Biochemist: What is the target?

Structural biologist: Calmodulin, the calcium-sensing protein, from Macrostomum lignano. The site is mostly helical, with hydrophobic side chains bordered by charged ones. Every structure here is computed, and every verdict on binding is a prediction from a modeled interface rather than a measurement.

Biochemist: The target sequence is: MKSEAEFDLSEDEIAELREAFLLFDRDGGGTISANELGDVMRSLGQNPSEDEVQRLIRQVDVDGNGELDFAEFTILMMKKMNEGESGTQIREALKVFDEQDTGKLHVDKLRYIMVSLGDRMDPSEVEELVQLLEPDEDGNIPLEQIVTVLSSRSTVSA

The starting design, an 88-residue minibinder, is: SSERFRRFLSVTLQAAIDLAVQIDDPDILRKAVKTYRMFDNGELDDDDLYQETKKLFDELREKAGKKDKWEVRFFRRALEEVREQKNQ

Here is the predicted structure of the unmutated complex.
């Protein structure tokens, strides 16, 4: 009997992933070829770029043999299906510190969060983040600004 | 309180999986997926879940790039704060 805390794709989504995986698991070995990942994703209605496919393959291909098992495939598809929820996890983490639900975090609290409990952080790194967040005259930063700056990593580093 | 802690764990473990993919570390990815499945199956109590999740984020912090490191630190610190609130 499954608990209510179980992470859930819909039953239709799980069945669709299994059918797609099985179509490309031609020898019944429990894996699919990494070269087939793009085609599998397209059979599920996705349209990944070749660069995206190659990046995903490199991240899960531990042995370098070009094969993915169902667990690895499922993890990648969960990430792809959830891309439209960028920043959701960061927002939930930040809400922990916004006890009065103001939608803002004071820069002094941000500094405390980043350096407390013995973590050693270069003061220049903390100030770089503060400058990117542009606190207002009262020292407050909207939570959505923090979400935006933290979640834009891939855009900036590309 | 325990319900809020477990909801946060779910969000945090999903973030660990995403970060492990972005960092391109298959060992951390495997651990994150295993921890998520054990959480989902009810195989670990809250203290064990906290410890395993903490270990994942400590490993992510060691391997994270500059901007990923900010995200990892926020999750790591938030996890400690939620644990402290649960113990009250």
């Amino acid at each position: 009997m499954k608990s209510e805390a179980e992470f859930d794709l819909s039953e239709d989504e799980i069945a669709e992933l299994r059918e797609a995986f099985l179509l490309f698991d031609r020898d019944g070995g429990g894996t699919i070829s990494a070269n087939e990942l793009g085609d599998v994703m397209r059979s599920l209605g996705q349209n990944p770029s070749e660069d995206e496919v190659q990046r995903l393959i490199r991240q899960v291909d531990v042995d370098g043999n070009g094969e993915l098992d169902f667990a690895e495939f499922t993890i990648l598809m969960m990430k792809k299906m959830n891309e439209g929820e960028s920043g959701t996890q960061i927002r939930e983490a930040l809400k922990v510190f916004d006890e009065q639900d103001t939608g803002k975090l004071h820069v002094d609290k941000l500094r405390y969060i980043m350096v407390s409990l013995g973590d050693r952080m270069d003061p220049s790194e903390v100030e770089e983040l503060v400058q990117l967040l542009e606190p207002d005259e009262d020292g407050n930063i909207p939570l959505e600004q923090i979400v935006t700056v933290l979640s834009s990593r891939s855009t900036v580093s590309a | 309180s325990s319900e809020r802690f477990r909801r946060f764990l779910s969000v945090t473990l999903q973030a660990a999986i995403d970060l492990a993919v972005q960092i391109d570390d298959p060992d951390i990815l495997r651990k994150a997926v295993k921890t998520y499945r054990m959480f989902d199956n009810g195989e670990l109590d809250d203290d064990d879940l906290y410890q395993e999740t903490k270990k994942l984020f400590d490993e992510l912090r060691e391997k994270a790039g500059k901007k990923d490191k900010w995200e990892v630190r926020f999750f790591r610190r938030a996890l400690e704060e939620v644990r402290e609130q649960k113990n009250q």

For the opening round, I'd welcome your opinion on whether Val11 to Thr, Trp70 to Tyr and Gln85 to Arg push the binder's affinity up or down.

Structural biologist: Far up, by prediction, so this becomes the incumbent. On the binder's fourth helix, Tyr70 keeps most of tryptophan's packing, including the target's Met114, Met121 and Leu129, and adds a hydrogen bond to the Glu125 backbone. Gln85 only grazed the target's Val96 and Glu99, whereas Arg85 hydrogen-bonds to the Val96 backbone and forms a salt bridge with Glu99. Thr11, on the first helix, keeps valine's contacts. The new polar bonds plausibly help, but the pose also shifts, and no mutation can take sole credit.

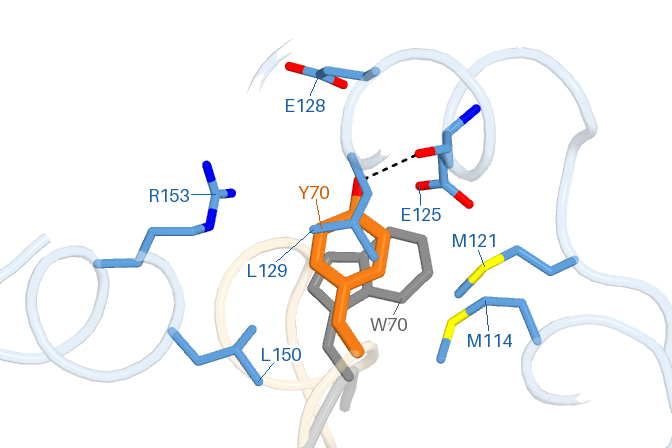
Trp70 to Tyr, with the old side chain gray, the new one orange, and target residues including Met114, Met121 and Glu125 blue. Only one of the repeated predictions is pictured each time, with dashes for its possible hydrogen bonds; the description keeps to bonds found in a majority of the models.

Biochemist: Can you tell me whether Glu3 to Gln, Lys66 to Arg and Arg85 to Gly improve or worsen binding?

Structural biologist: They worsen predicted binding severely, leaving no reliable pose. Glycine cannot reach the target's Glu99 and tends to loosen helices, so it is my suspect. But the binder's Lys66 also paired with the target's Glu128, and Glu3 sat near the target's Glu4, so the cause stays open.

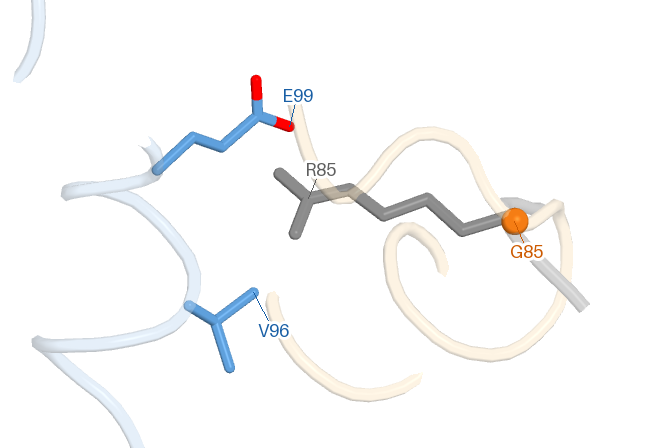
Arg85 to Gly, laid onto the earlier pose, beside the target's Val96 and Glu99.

Biochemist: Would swapping the incumbent for the Glu71 to Ile variant improve our hit?

Structural biologist: Yes, a predicted improvement, and we keep it. Glutamate lay against the target's Ile90, while isoleucine touches both Ile90 and Leu150. The binder's Lys67 and Tyr70 now reach Leu150 too. That greasy patch probably prefers a hydrocarbon to a charge.

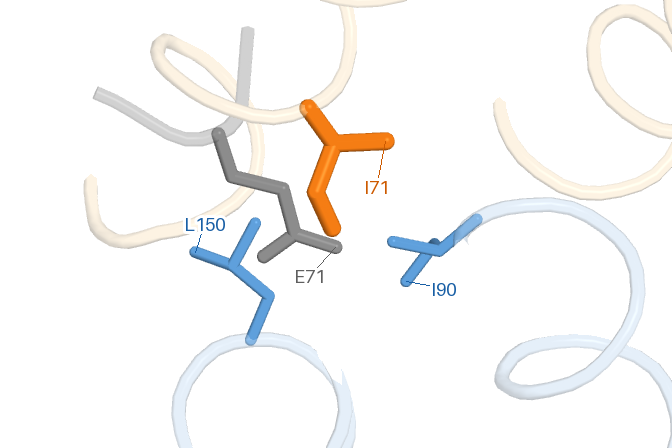
Glu71 to Ile, with the target's Ile90 and Leu150.

Biochemist: Do Phe8 to Ile, Lys67 to Arg and Phe74 to Leu send affinity up or down?

Structural biologist: Sharply down in the model, which finds no convincing placement. The binder's Phe8 covered the target's Ala93 and Val96, Lys67 touched Leu150, and Phe74 nestled among Leu94, Leu110, Ile113, Met114, Ile146 and Leu150. Losing either ring could leave a gap, but this round cannot separate the mutations.

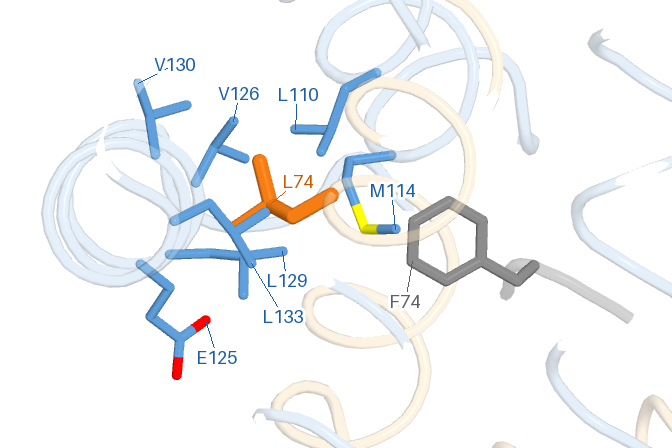
Phe74 to Leu, laid onto the earlier pose, with target residues including Leu110, Met114 and Leu129.

Biochemist: Is binding better or worse with Asp24 to Asn, Arg76 to Asn and Arg85 to Lys?

Structural biologist: Worse, the prediction says. Asn24, in a binder loop, now brushes the target's Gln59, Asn76 still touches Leu117, and Lys85 keeps arginine's bonds to Val96 and Glu99. Position 85 does lose its packing against Val96, and the binder's Arg77 loses a hydrogen bond to the target's Ser116. Those small losses may add up.

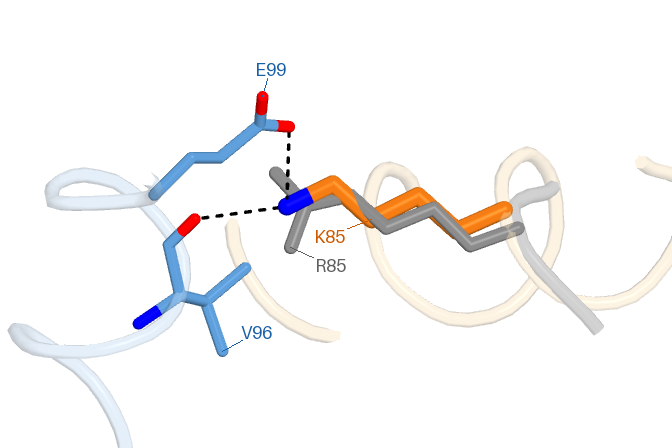
Arg85 to Lys, with the old binder laid onto the new pose, near the target's Val96 and Glu99.

Biochemist: Would the Gln22 to Glu variant be an upgrade on the incumbent?

Structural biologist: No, a predicted setback. The incumbent's Gln22, on the first helix, has no lasting contact, while glutamate forms a salt bridge with the target's Arg153. That looks attractive, so the contacts don't explain the result.

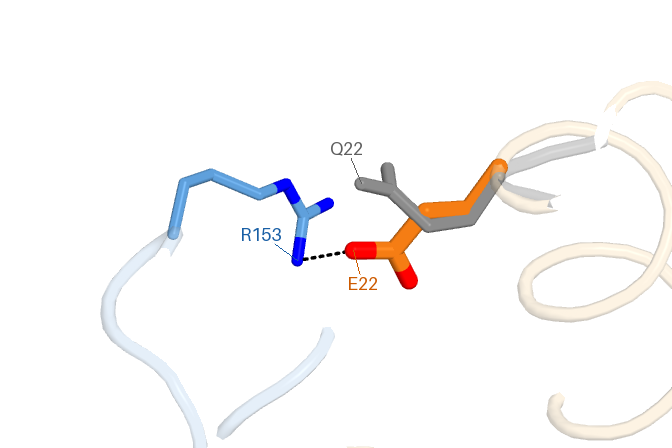
Gln22 to Glu, with the old binder laid onto the new pose, beside the target's Arg153.

Biochemist: Which way do Ala15 to Tyr, Asp24 to Gln and Phe75 to Glu move affinity?

Structural biologist: Steeply down, as computed, with no trustworthy pose. The binder's Phe75 lay across the target's Gln89, Ile90 and Ala93, a largely nonpolar surface ill suited to a carboxylate. Tyrosine might also crowd the target's Gln89, which little Ala15 touched. Asp24 had no regular partner.

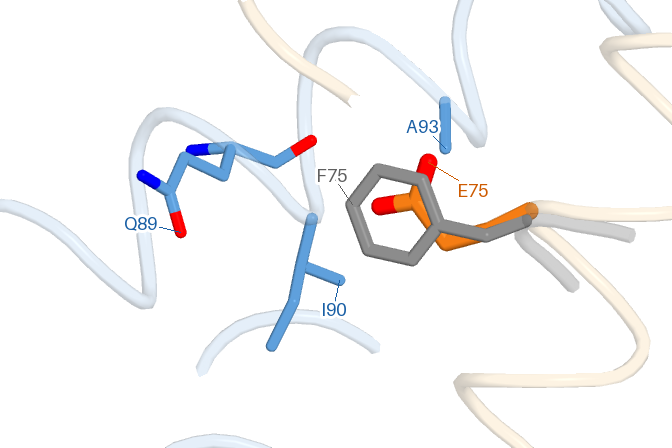
Phe75 to Glu, laid onto the earlier pose, against the target's Gln89, Ile90 and Ala93.

Biochemist: Does Phe74 to Leu alone improve or worsen binding?

Structural biologist: It worsens predicted binding drastically, and the model cannot settle on a pose. Leucine is hydrophobic too, so I infer that the target's pocket between Leu94, Ile113 and Leu150 needs the ring's size and flat shape. This mutation alone could account for the fourth round's result.

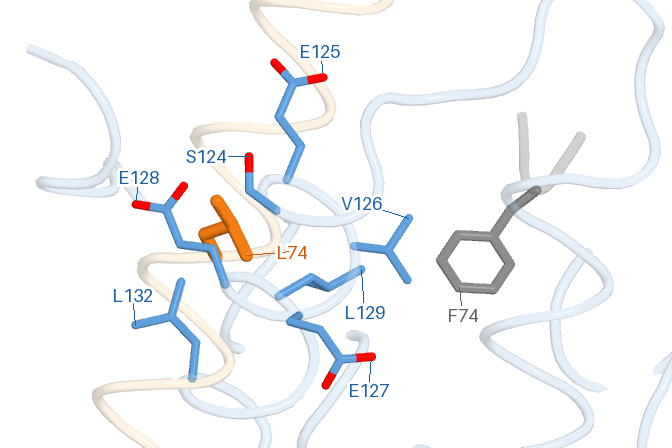
Phe74 to Leu, laid onto the earlier pose, with target residues including Glu125, Val126 and Leu129.

Biochemist: Would we gain by switching to Arg61 to Lys, Lys69 to Gln and Glu80 to Asp?

Structural biologist: No, the model calls it a step back. Lys61, on the third helix, keeps the salt bridge to the target's Asp119 but packs against it less. Gln69 loses lysine's bridge to the target's Glu125 and only skims Met121, and Asp80 gives up a faint touch on Leu117. Shorter side chains seem to serve this acidic edge less well, even though the binder's Lys66 picks up a bridge to the target's Glu128.

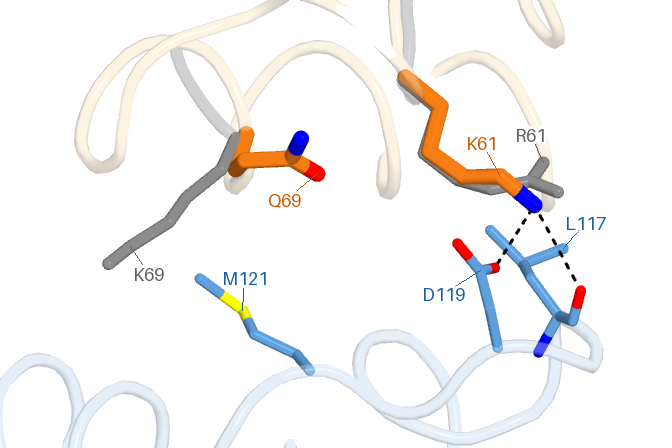
Arg61 to Lys and Lys69 to Gln, with the old binder laid onto the new pose, near the target's Leu117, Asp119 and Met121.

Biochemist: What's your view on Ala78 to Leu: affinity up or down?

Structural biologist: Down a long way, by prediction, with no dependable pose. The binder's Ala78 sits against the target's Ala93, Val96 and Phe97. A methyl group apparently fills that space, and leucine probably pushes the fourth helix away.

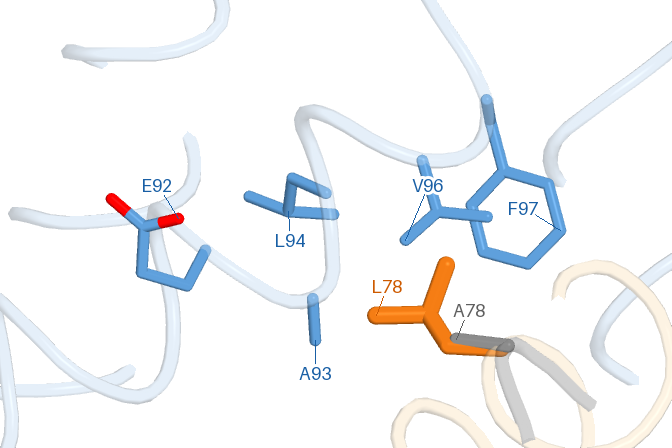
Ala78 to Leu, laid onto the earlier pose, facing the target's Ala93, Val96 and Phe97.

Biochemist: Can you tell me whether Asp18 to Asn, Val21 to Ala and Lys67 to Arg help or hurt binding?

Structural biologist: They help predicted binding, giving a new incumbent. Asn18 keeps aspartate's hydrogen bond to the target's Gln89 and adds contact with Asn82. Val21 had no stable partner, whereas Ala21 touches the target's Lys79 and bonds to Gln59 through its own backbone, perhaps because a smaller residue lets the first helix approach. Arg67 trades packing on the target's Leu150 for a hydrogen bond to the Val149 backbone. Any of these could contribute.

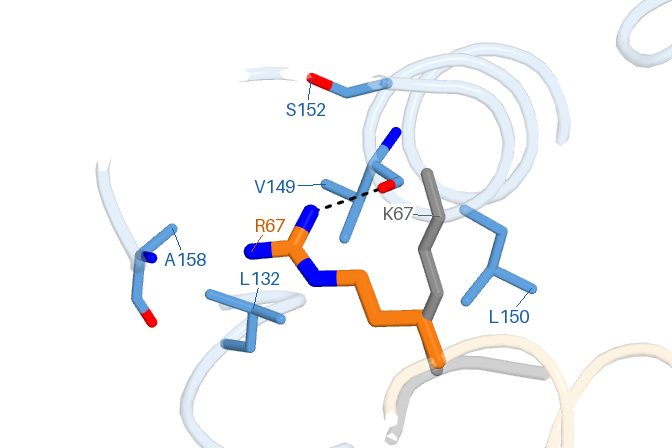
Lys67 to Arg, with the old binder laid onto the new pose, near the target's Val149 and Leu150.

Biochemist: Would a variant with Arg4 to Glu, Gln14 to Ser and Leu29 to Val improve our hit?

Structural biologist: No, it is expected to bind less well. Binder position 4 has no consistent contact either way. Ser14 brushes the target's Met78 and Gln89 instead of Asn82 and Gln89, and Val29 rests more firmly on Gln59. The binder's Phe8 loses the target's Ala93, which may matter, but the contacts offer no clear explanation.

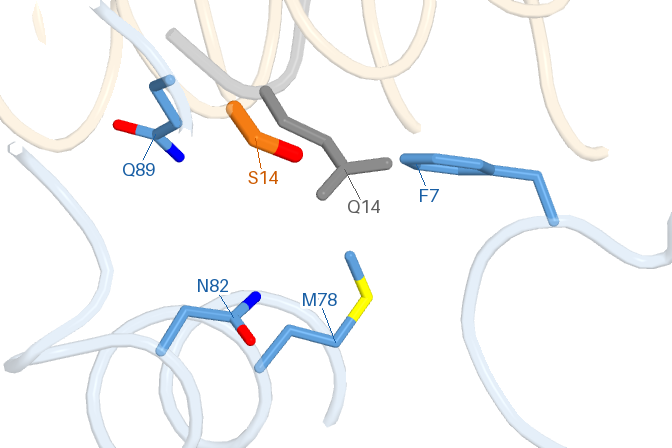
Gln14 to Ser, near the target's Met78, Asn82 and Gln89.

Biochemist: Does Phe74 to Ala raise or lower affinity?

Structural biologist: It lowers computed affinity greatly, and no credible pose remains. Alanine would leave the hollow by the target's Leu94, Leu110 and Ile113 mostly empty. As with leucine, too little bulk is the likely problem.

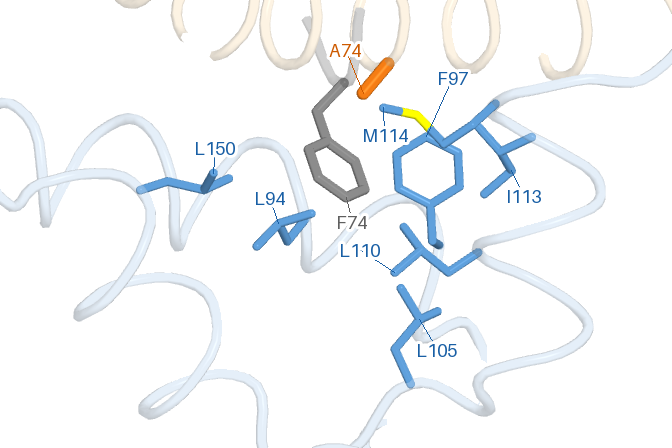
Phe74 to Ala, among target residues including Leu94, Leu110, Ile113 and Leu150.

Biochemist: Do Leu29 to Ile, Arg37 to Trp and Phe75 to Val strengthen or weaken binding?

Structural biologist: They weaken it badly in the prediction, leaving the placement uncertain. On the second helix, Leu29 only grazed the target's Gln59 and Arg37 had no fixed partner. I suspect Val75, which is nonpolar but covers less of the target's Ile90 and Ala93, though a bulky new tryptophan could also interfere.

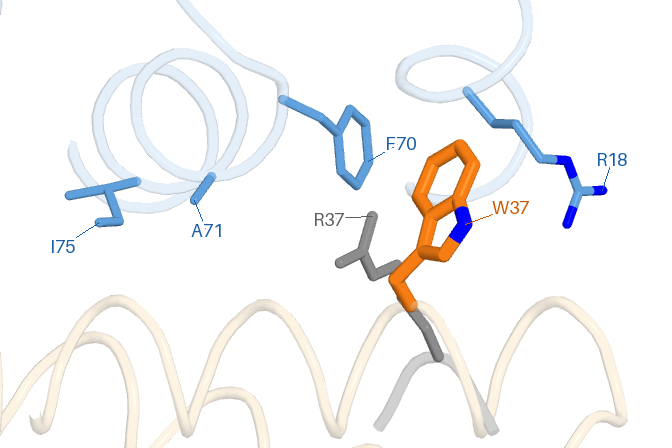
Arg37 to Trp, with the target's Arg18, Phe70, Ala71 and Ile75.

Biochemist: Should Ser2 to Arg, Asp24 to Asn and Phe74 to Leu replace the incumbent?

Structural biologist: No, that is a large predicted setback, without a well-defined pose. The binder's Ser2 had no lasting contact, but its Asp24 now pairs with the target's Arg58, a salt bridge asparagine cannot make. Still, losing the Phe74 ring was enough by itself earlier.

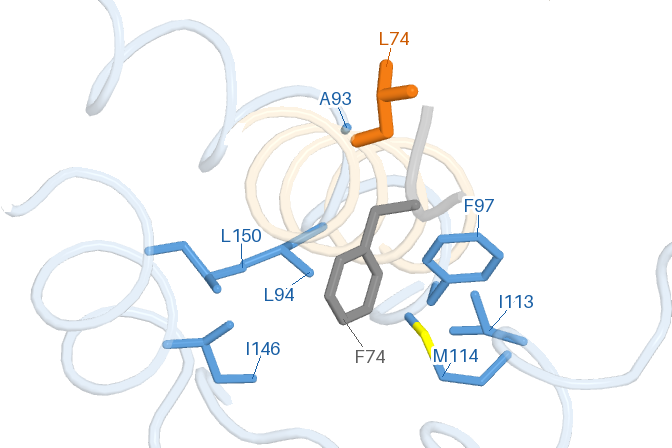
Phe74 to Leu, laid onto the earlier pose, with target residues including Leu94, Ile113 and Leu150.

Biochemist: And do Tyr70 to Asn, Phe75 to Met and Arg85 to Met push affinity up or down?

Structural biologist: Far down, as modeled, with no secure pose. The binder gives up a ring against the target's Met114 and Met121, another against Ile90, and the charge that pairs with Glu99. Their separate costs are unknown.

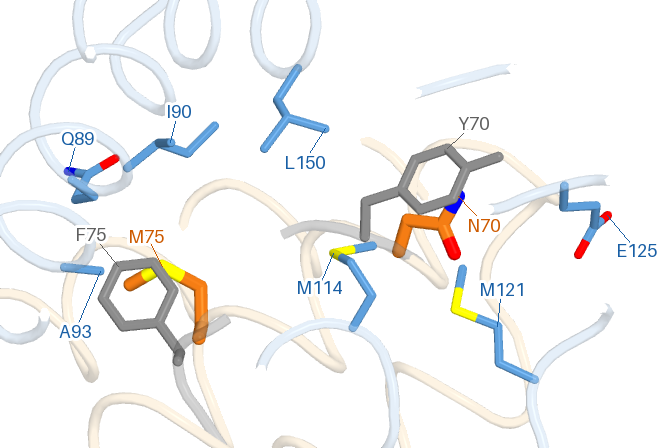
Tyr70 to Asn and Phe75 to Met, with target residues including Ile90, Ala93, Met114 and Met121.

Biochemist: Which design comes out best overall?

Structural biologist: The incumbent from round eleven, predicted to bind far better than the start, with a confidently modeled interface. It carries Thr11, Asn18, Ala21, Arg67, Tyr70, Ile71 and Arg85.

Its sequence is: SSERFRRFLSTTLQAAINLAAQIDDPDILRKAVKTYRMFDNGELDDDDLYQETKKLFDELREKAGKRDKYIVRFFRRALEEVRERKNQ

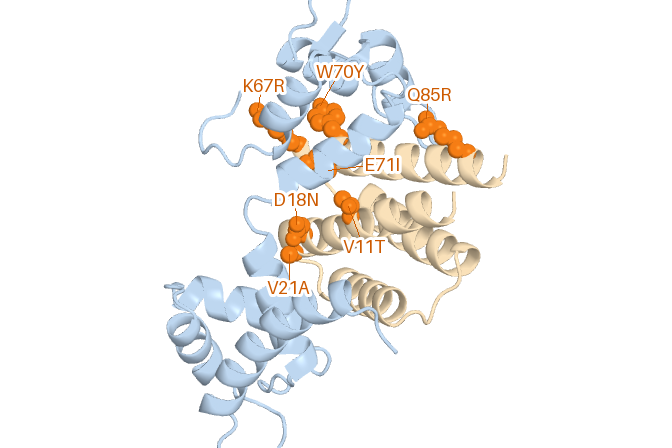
The final complex, with the target pale blue, the binder pale orange, and side chains that differ from the start as orange spheres.

Biochemist: So what does this target want from a binder?

Structural biologist: The predictions favor a hydrophobic face on the binder's fourth helix: phenylalanine at 74 filling the pocket, isoleucine at 71 against the target's Ile90 and Leu150, and a small alanine at 78. Single mutations support those choices. Evidence from combined mutations also favors Tyr70 and Phe75, with long, positive side chains at 61, 69 and 85 facing the target's Asp119, Glu125 and Glu99. The binder's Asn18, Ala21 and Arg67 add hydrogen bonds around the edge.

The predictions argue against shrinking 74, enlarging 78, putting a negative charge at 71, or assuming that an extra salt bridge, like that of Glu22, must help.